Walking a nanobody across the surface of a plant phosphotransfer protein

The target is a histidine-containing phosphotransfer protein from flowering plants (Mesangiospermae), of which the sequence may be a single domain. Proteins of this family relay phosphoryl groups in signalling pathways.

Target sequence: MESDRLQKLYIDFASVVFREGFLDNQYTQLQQLQDESEPKFVLQVGTLFLEDSGKLINGLRSILDQQDVDFEKLDACVRKLMGSSASIGARRVKNVCMAFHNSCKKGSKEGCLKCLQQVAQEYLLVKRKLETLFKLETQILAAGGSVPLLSQ

The binder is a nanobody, a single antibody domain that usually recognizes its target through three variable loops, CDR1, CDR2 and CDR3.

Starting nanobody: QVQLVESGGGLVQPGGSLRLSCAASGIIFSRVIVGWYRQAPGKQRELVARSYTEDRKNYADSVKGRFTISRDNDKSTVYLQMNSLKPEDTAVYYCNIVAIVNEDGPFFRSWGQGTQVTVSS

Folding the sequences together gives this model.
Amino acid sequence: MESDRLQKLYIDFASVVFREGFLDNQYTQLQQLQDESEPKFVLQVGTLFLEDSGKLINGLRSILDQQDVDFEKLDACVRKLMGSSASIGARRVKNVCMAFHNSCKKGSKEGCLKCLQQVAQEYLLVKRKLETLFKLETQILAAGGSVPLLSQ
Amino acid sequence: QVQLVESGGGLVQPGGSLRLSCAASGIIFSRVIVGWYRQAPGKQRELVARSYTEDRKNYADSVKGRFTISRDNDKSTVYLQMNSLKPEDTAVYYCNIVAIVNEDGPFFRSWGQGTQVTVSS
Repeated sequence: MESDRLQKLYIDFASVVFREGFLDNQYTQLQQLQDESEPKFVLQVGTLFLEDSGKLINGLRSILDQQDVDFEKLDACVRKLMGSSASIGARRVKNVCMAFHNSCKKGSKEGCLKCLQQVAQEYLLVKRKLETLFKLETQILAAGGSVPLLSQ
Repeated sequence: QVQLVESGGGLVQPGGSLRLSCAASGIIFSRVIVGWYRQAPGKQRELVARSYTEDRKNYADSVKGRFTISRDNDKSTVYLQMNSLKPEDTAVYYCNIVAIVNEDGPFFRSWGQGTQVTVSS
């Protein structure tokens, strides 16, 4: 009963998250790897993504604050964030990283600063969505339920 | 296409040590989640250790403080250092990899064939 209610809240919230493009089908593929022996696998991977992405964004900010911008170092950091975002299904963050990569290749400091602002905004948005998903997943497990496989 | 080969198993006395290795091929060993499972006769396969990152590891309660999971990315190899072995640790040990690849790679889970560990007095 309580797990059924929580599962419905989870599905309803996730449907909005997918519809608005914060997450894509890679998140569902990640869920398919989770089983009874590791019921918090997705939560662990998602938490790693949020922690590493926060550090990467701070690193981008630090590189862009320097008098002479090292665009190769900047691009390496952008590509790490792009890969992590793709792996978790954070589509909007990944898309900004693609534009960021292009600005790095052109050596455009102004373009990179714009992309930095955008990626920071998208990161905070998807972070809020993931934290809500993880809170619901934890509550479902505590109520003796299983986390539903999401579909788009 | 991904192949995992475990080695390092064998017969050891209680209190002894073994180091298991798992060599991976067919994958770039840079963004993988690695783990060890075991299956004793007549029992279900259980997680022994999982490494999400160098700093984020999880161990079964029965092996905490005795077993250590590690990896060498240059050699595409996962290790399980097993100390203070007990008869209860007797099982076939399986390497497990979950790949989280850059940008466009699909997730996949791969298993090895297993290596026997026997702890007997």

Residues are numbered sequentially along each chain shown, not by an antibody scheme. Every structure and every verdict on binding below was computed; nothing was measured in a laboratory.

The site is mostly helical. Target Leu30, Leu33, Phe41, Val45 and Leu48 supply greasy surface, with Gln26, Gln29 and Gln44 among them. Acidic residues, Asp35, Glu38 and Glu51, lie nearby, and Ser87 sits on another helical stretch. In the starting model, the nanobody's Ile33 (CDR1) and Val98 (CDR3) packed on target Phe41, and Phe107 (CDR3) packed on Leu30, Leu33 and Ser87. Three binder arginines formed salt bridges: Arg50 with Glu38 and Arg56 with Glu51, both from CDR2, and Arg109 of CDR3 with Asp35. Each variant below was built on the best design so far and compared with it.

The first variant carried four substitutions: phenylalanine 29 to isoleucine in CDR1, asparagine 58 to valine, and, in CDR3, valine 98 to isoleucine and valine 101 to glycine. It ranked better than the starting design and became the best design so far. Residue 98 kept its packing on target Phe41, and residue 101 kept its hydrogen bond to Ser87, which the binder's backbone makes. Position 29 had no steady contact before or after, while Val58 only grazed Gln44. Elsewhere, the binder's Tyr52 gained packing on Val45. Isoleucine's extra bulk at 98 may suit the greasy surface, but the four changes came together and none can be given the credit.

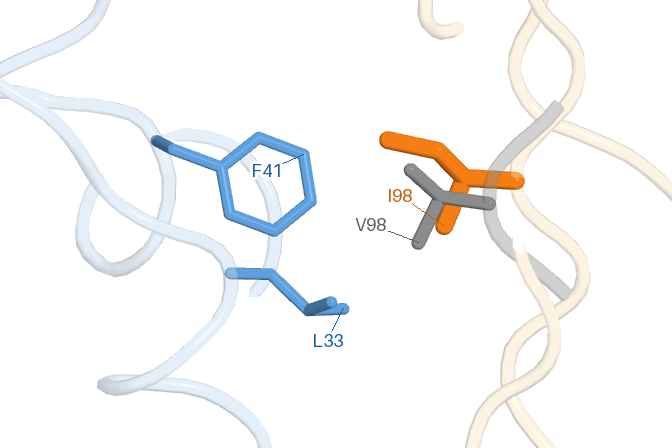
Valine 98 to isoleucine near target Leu33 and Phe41, with the old side chain in gray, the new one in orange and the target's residues in blue. In every panel, a dashed line is a polar contact in that particular model; the text goes by what most predictions agree on, which may be fewer bonds.

The next variant changed arginine 109 to leucine, in CDR3. It scored below the best design so far, which stayed in place. The arginine side chain had hydrogen-bonded to the backbone of target Leu33 and packed against that residue; the leucine made only light contact there. The pose also shifted, and Ile33 lost its packing on Phe41. A likely reason is that leucine, being nonpolar, cannot replace the arginine's hydrogen bond.

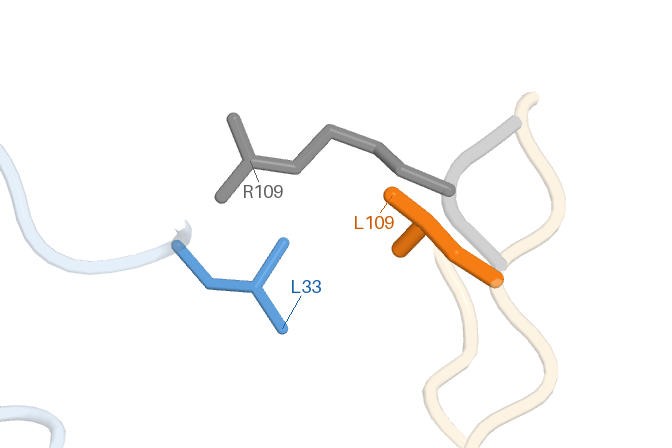
Arginine 109 to leucine, beside target Leu33.

Another variant combined serine 30 to arginine and arginine 31 to asparagine in CDR1, arginine 56 to tyrosine in CDR2, and arginine 109 to glutamine in CDR3. Its predicted affinity decreased greatly, so it was set aside. The model gave no trustworthy pose, leaving no new contacts to read. Before the change, Arg56 had bonded to target Gln44, packed on Leu48 and paired with Glu51, and Arg109 had held Leu33; residues 30 and 31 had no steady contact. Losing positive charge at 56, opposite an acidic residue, may have hurt, though the substitutions cannot be separated.

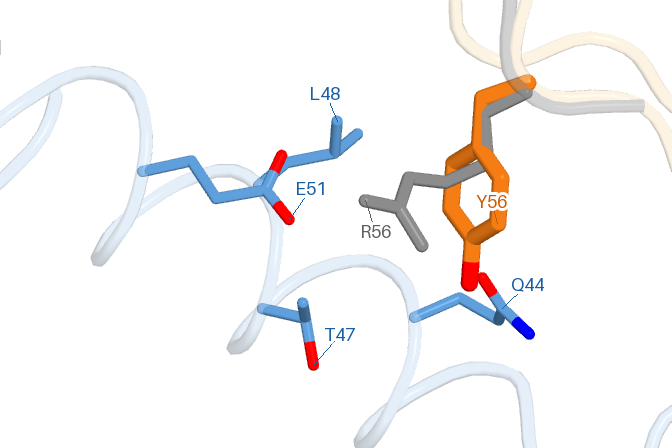
Arginine 56 to tyrosine, laid onto the earlier design's pose, with target Gln44, Thr47, Leu48 and Glu51.

Phenylalanine 107 to leucine, in CDR3, was the sole substitution in the variant that followed. It ranked far better and became the best design so far. The phenylalanine had packed on target Gln26, Gln29, Leu30 and Leu33; the leucine kept all of these but Gln26. Tyr37 gained a hydrogen bond to Asp35, and the backbone of Leu47 gained one to Ser37, while Ile100 gave up its packing on Val45. The smaller, still greasy side chain may fit better against the target's leucines, although the contacts alone do not account for so large a gain.

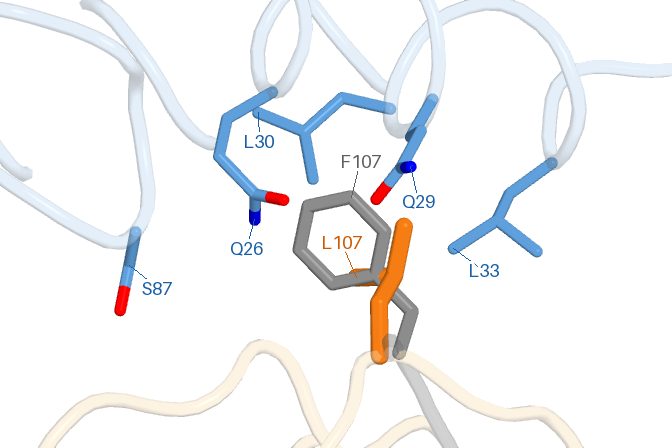
Phenylalanine 107 to leucine, with target Gln26, Gln29, Leu30, Leu33 and Ser87.

Then came arginine 50 to tyrosine in CDR2, with isoleucine 100 to methionine, leucine 107 to phenylalanine and arginine 109 to isoleucine in CDR3. This variant scored far below the best design so far, which was kept. No reliable pose emerged. The design it was built on had Arg50 paired with target Glu38, Ile100 against Leu30 and Ser87, Leu107 on Gln29, Leu30 and Leu33, and Arg109 joined to both Leu33 and Asp35. Removing two positive charges that faced acidic residues is a plausible cause, but the combination hides each substitution's share.

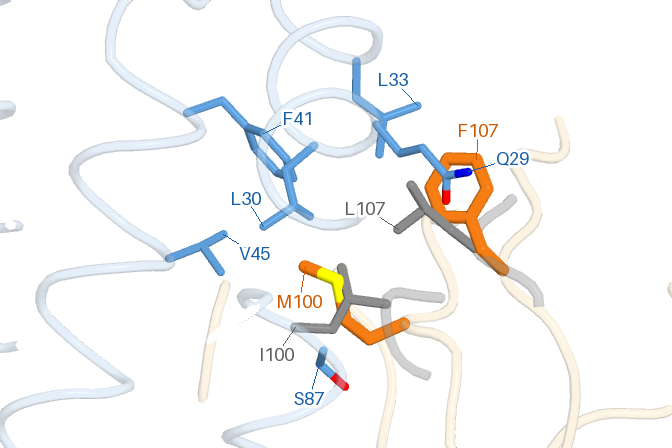
Leucine 107 to phenylalanine and isoleucine 100 to methionine, laid onto the earlier design's pose, with target Gln29, Leu30, Leu33, Phe41, Val45 and Ser87.

A further variant replaced arginine 109 with histidine. It was predicted to diminish binding strongly, and the best design so far did not change. The arginine's hydrogen bond to the backbone of Leu33, its packing there and its salt bridge with Asp35 all disappeared, and histidine made just a glancing contact with Leu33. The pose moved, costing Ile33 its packing on Phe41 and both Tyr37 and the Leu47 backbone a hydrogen bond. Histidine is shorter than arginine and mostly uncharged at neutral pH, which probably makes it a poor stand-in.

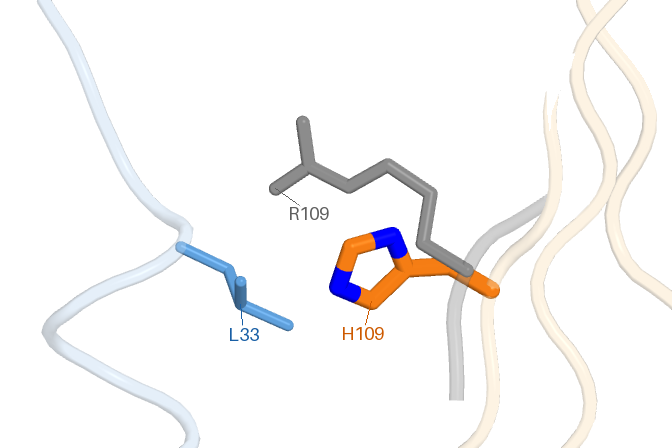
Arginine 109 to histidine beside target Leu33, with the old binder laid onto the new pose.

Four CDR3 substitutions made up the next variant: isoleucine 100 to leucine, asparagine 102 to serine, glutamic acid 103 to isoleucine and arginine 109 to glutamic acid. It ranked far worse and was not carried forward. Leu100 now packed on target Val45 rather than on Leu30 and Ser87, Ser102 brushed Gly83, and Ile103 picked up packing on the target's Arg79. Glu109 had no steady contact. Putting a negative charge where arginine had paired with Asp35 could well be harmful, though the other three changes may also have contributed.

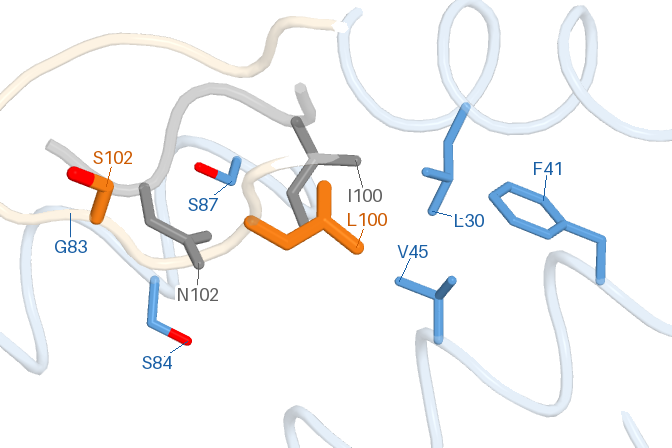
Isoleucine 100 to leucine and asparagine 102 to serine, with target Leu30, Phe41, Val45, Gly83, Ser84 and Ser87.

In CDR2, threonine 53 to tyrosine gave a variant whose predicted affinity decreased sharply; the best design so far held its place. Thr53 had packed on target Leu48, whereas Tyr53 found no steady partner. The whole pose shifted. Arg56 formed a salt bridge with Asp52 but also came close to the target's Lys55, a like charge, and Ile33 lost Phe41. Tyrosine is much larger than threonine, so it may simply not fit in the original arrangement.

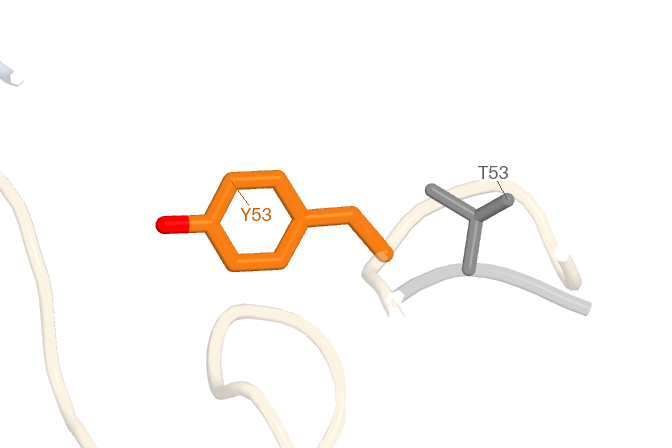
Threonine 53 to tyrosine, with the old binder laid onto the new pose and no target residue close enough to be drawn.

Asparagine 102 to phenylalanine, in CDR3, produced a variant that scored level with the best design so far, which therefore stayed. The asparagine had lightly touched target Gly83, Ser84 and Ser87. The phenylalanine packed on Gly83, and Ile100 regained contact with Val45. The added aromatic surface apparently brought no net predicted benefit.

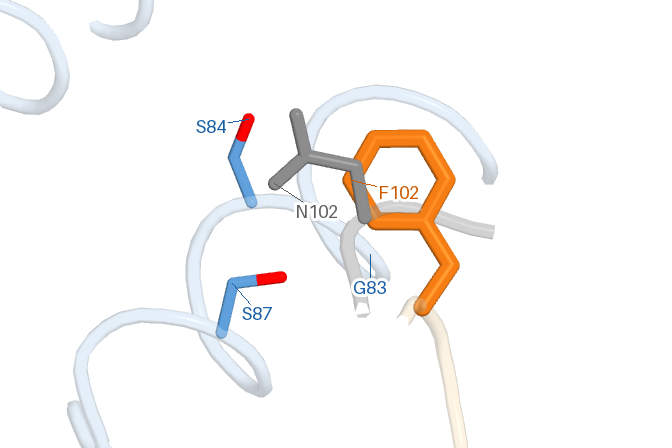
Asparagine 102 to phenylalanine, with target Gly83, Ser84 and Ser87.

The following variant joined tyrosine 52 to serine in CDR2 with isoleucine 100 to tyrosine, glycine 101 to methionine and leucine 107 to arginine in CDR3. It ranked far worse, and the earlier design was retained. The prediction settled on no dependable pose. At stake were Tyr52's hydrogen bond to target Glu38 and its packing on Phe41, Gln44 and Val45, along with Leu107's place against Leu30 and Leu33. A charged arginine is a poor match for those leucines, which may be part of the trouble, but no one change can be blamed.

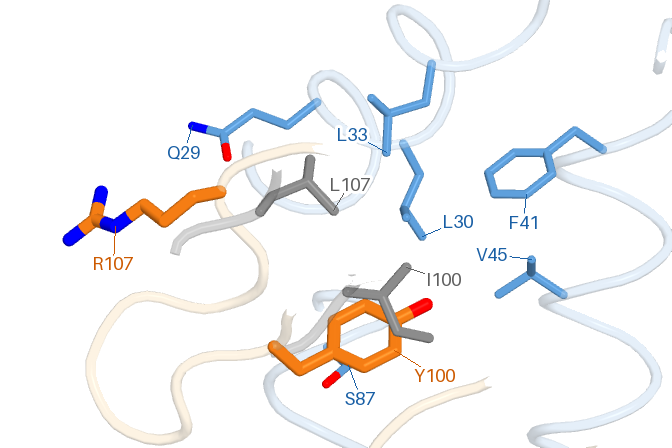
Isoleucine 100 to tyrosine and leucine 107 to arginine, with target Gln29, Leu30, Leu33, Phe41, Val45 and Ser87.

With glycine 101 to serine, the variant's predicted affinity was essentially unchanged, and the best design so far remained. Residue 101 bonds to target Ser87 through its own backbone, and that bond survived. Since the side chain takes no part in it, a small one such as serine's is plausibly tolerated.

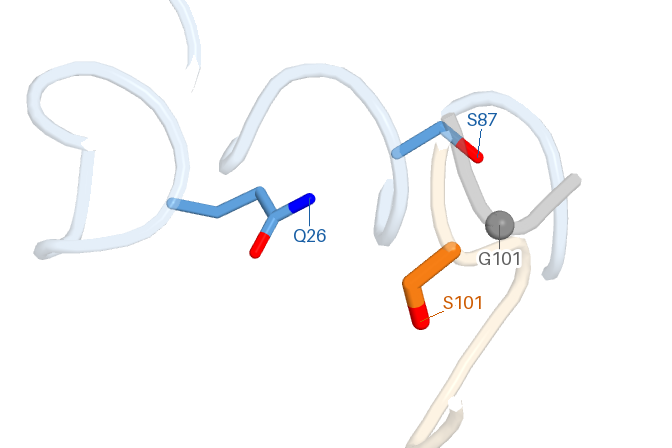
Glycine 101 to serine, with target Gln26 and Ser87.

Next, tyrosine 52 to threonine and threonine 53 to methionine in CDR2 were combined with isoleucine 98 to valine and asparagine 102 to serine in CDR3. The variant scored far below the best design so far and was dropped. Again the model offered no pose to trust. Tyr52 had touched target Glu38, Phe41, Gln44 and Val45, Thr53 had packed on Leu48, and Ile98 on Phe41. Threonine lacks tyrosine's aromatic ring, so lost packing at 52 is one possible cause among several.

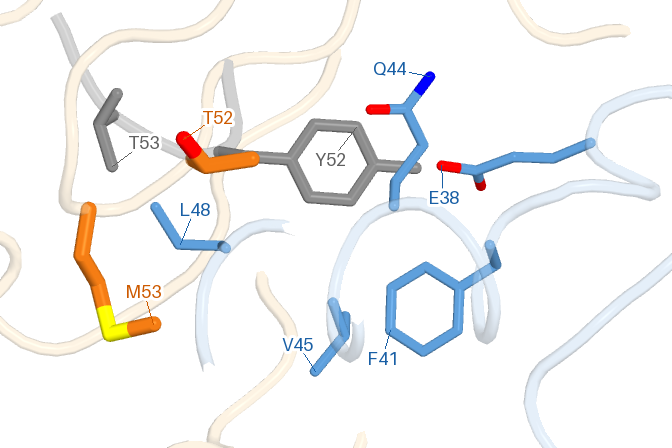
Tyrosine 52 to threonine and threonine 53 to methionine, laid onto the earlier design's pose, with target Glu38, Phe41, Gln44, Val45 and Leu48.

Arginine 50 to glutamine, in CDR2, was then tried alone. This variant was predicted to diminish binding severely, and the best design so far stood. The arginine had formed a salt bridge with target Glu38; no well-supported pose was found for the glutamine. Glutamine is polar but uncharged, so it cannot restore that salt bridge, which may be why the arrangement failed.

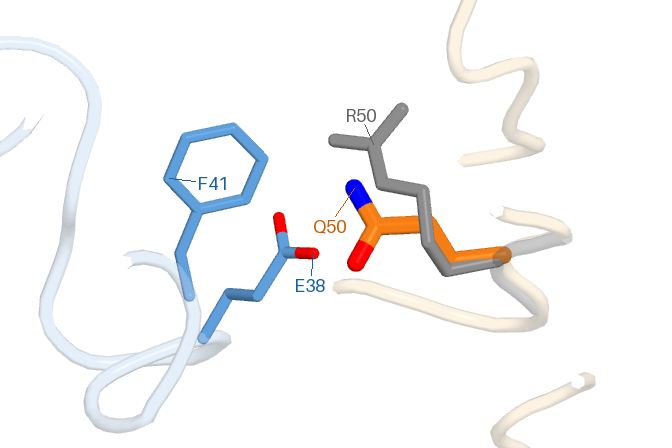
Arginine 50 to glutamine, laid onto the earlier design's pose, with target Glu38 and Phe41.

Isoleucine 100 to leucine, seen earlier in a group, was next tested by itself. The variant ranked better and became the best design so far. Leu100 kept its packing on target Ser87 but gave up Leu30. In exchange, Ile98 reached Leu33 as well as Phe41, and Gly101 gained a second hydrogen bond with Ser87, backbone to backbone. Leucine is the same size as isoleucine but differently branched, and that new shape may have let its neighbors settle closer.

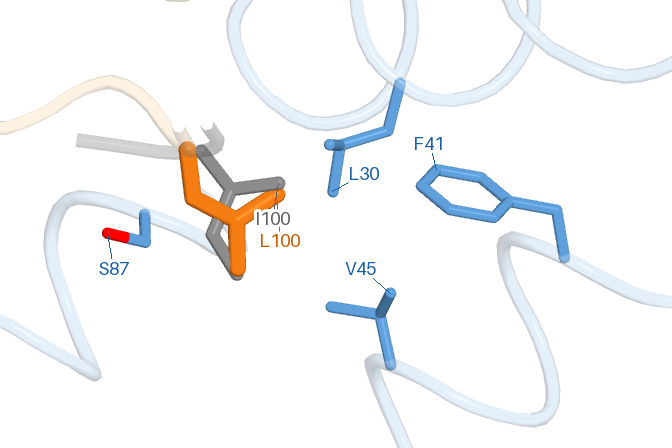
Isoleucine 100 to leucine, with target Leu30, Phe41, Val45 and Ser87.

The same position was then changed from leucine 100 to lysine. Predicted affinity decreased greatly, and the leucine was kept. Lys100 made a hydrogen bond to target Ser87, yet Ile98 lost Leu33, Ile33 lost Phe41, and the backbone-to-backbone bond from Gly101 vanished. A long, charged side chain probably sits badly in this largely greasy stretch.

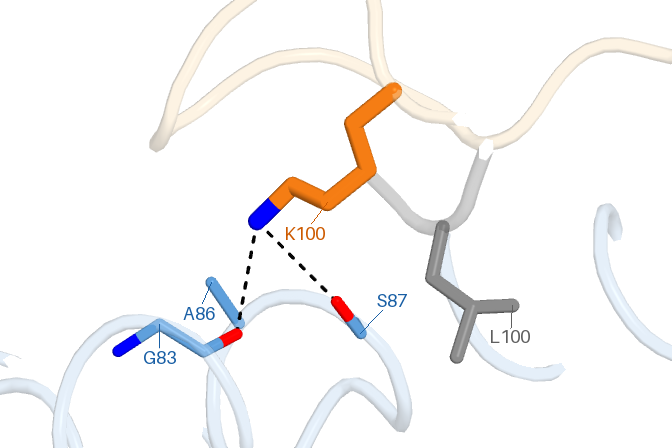
Leucine 100 to lysine, with the old binder laid onto the new pose and target Gly83, Ala86 and Ser87.

Arginine 50 was revisited, this time as arginine 50 to glutamic acid. The variant ranked about the same as the best design so far and did not replace it. The salt bridge with target Glu38 was gone, and Glu50 instead hydrogen-bonded to Gln44. The pose shifted: Arg31 formed a salt bridge with Asp52 and packed on Lys80, while Ile33 exchanged Phe41 for Gln44. These new contacts may offset the lost ones, which would suggest that the arginine matters to one binding arrangement rather than to every possible one.

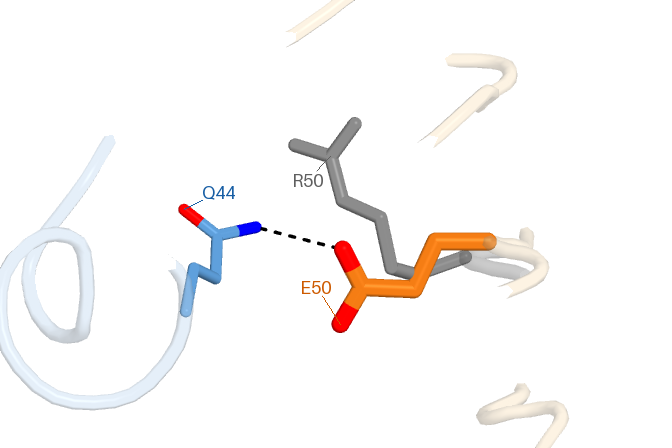
Arginine 50 to glutamic acid near target Gln44, with the old binder laid onto the new pose.

Another group brought together tyrosine 52 to asparagine in CDR2 and glycine 101 to proline, asparagine 102 to tyrosine and leucine 107 to alanine in CDR3. This variant ranked far worse, leaving the best design so far as it was. Asn52 and Pro101 made only fleeting contacts, and Tyr102 had none that lasted. Ala107 still packed on target Leu33, and its backbone bonded to Gln29, but contact with Leu30 was lost. The pose moved as well. Asparagine and alanine are smaller than the residues they replaced and offer less surface for packing, a likely but unproven part of the loss.

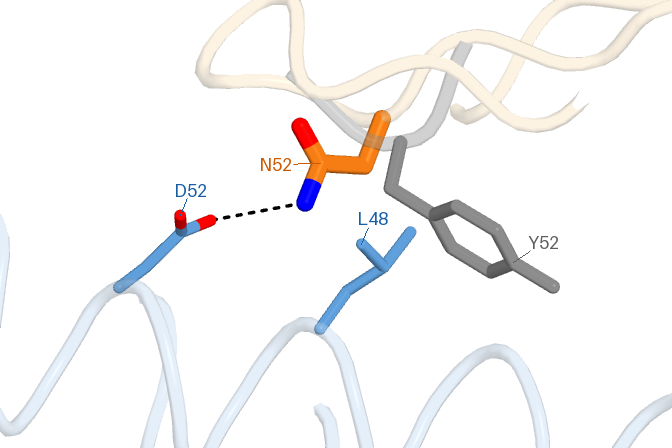
Tyrosine 52 to asparagine near target Leu48 and Asp52, with the old binder laid onto the new pose.

The best design overall was the one that gained leucine 100. It differs from the starting nanobody by six substitutions: phenylalanine 29 to isoleucine, asparagine 58 to valine, valine 98 to isoleucine, isoleucine 100 to leucine, valine 101 to glycine and phenylalanine 107 to leucine. It ranked far better than the start, with a confidently predicted interface.

Best design: QVQLVESGGGLVQPGGSLRLSCAASGIIISRVIVGWYRQAPGKQRELVARSYTEDRKVYADSVKGRFTISRDNDKSTVYLQMNSLKPEDTAVYYCNIIALGNEDGPLFRSWGQGTQVTVSS

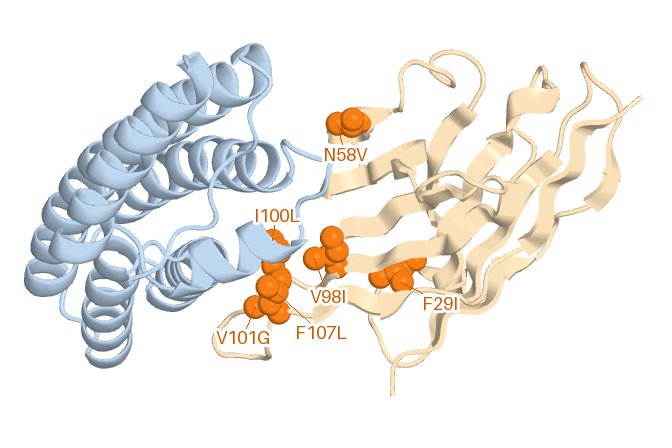
The whole complex, with the target in pale blue, the binder in pale orange and the side chains that differ from the start as orange spheres.

What does this target want from a binder? The predictions favor greasy, medium-sized side chains from CDR3 against its leucines and Phe41. The clearest cases are leucine at 107, far better than phenylalanine, and leucine at 100, better than isoleucine and far better than lysine. Isoleucine at 98 fits the pattern, but it was only ever changed alongside other residues. Arginine at 109 is the best-supported polar contact: leucine and histidine, each tried alone, both lowered the ranking. Arginine at 50 pairs with target Glu38, and glutamine there was strongly disfavored, yet glutamic acid held level through a shifted pose, so positive charge is not an absolute rule. Arginine at 56, facing Glu51, and tyrosine at 52, which touches both greasy and polar residues, look valuable, but they were replaced only in groups. At 53 the predictions favor small threonine over bulky tyrosine. Position 101 works through its backbone and accepts glycine or serine, while 102 tolerates asparagine or phenylalanine. The predictions advise against charge at 100, bulk at 53 and the loss of arginine at 109.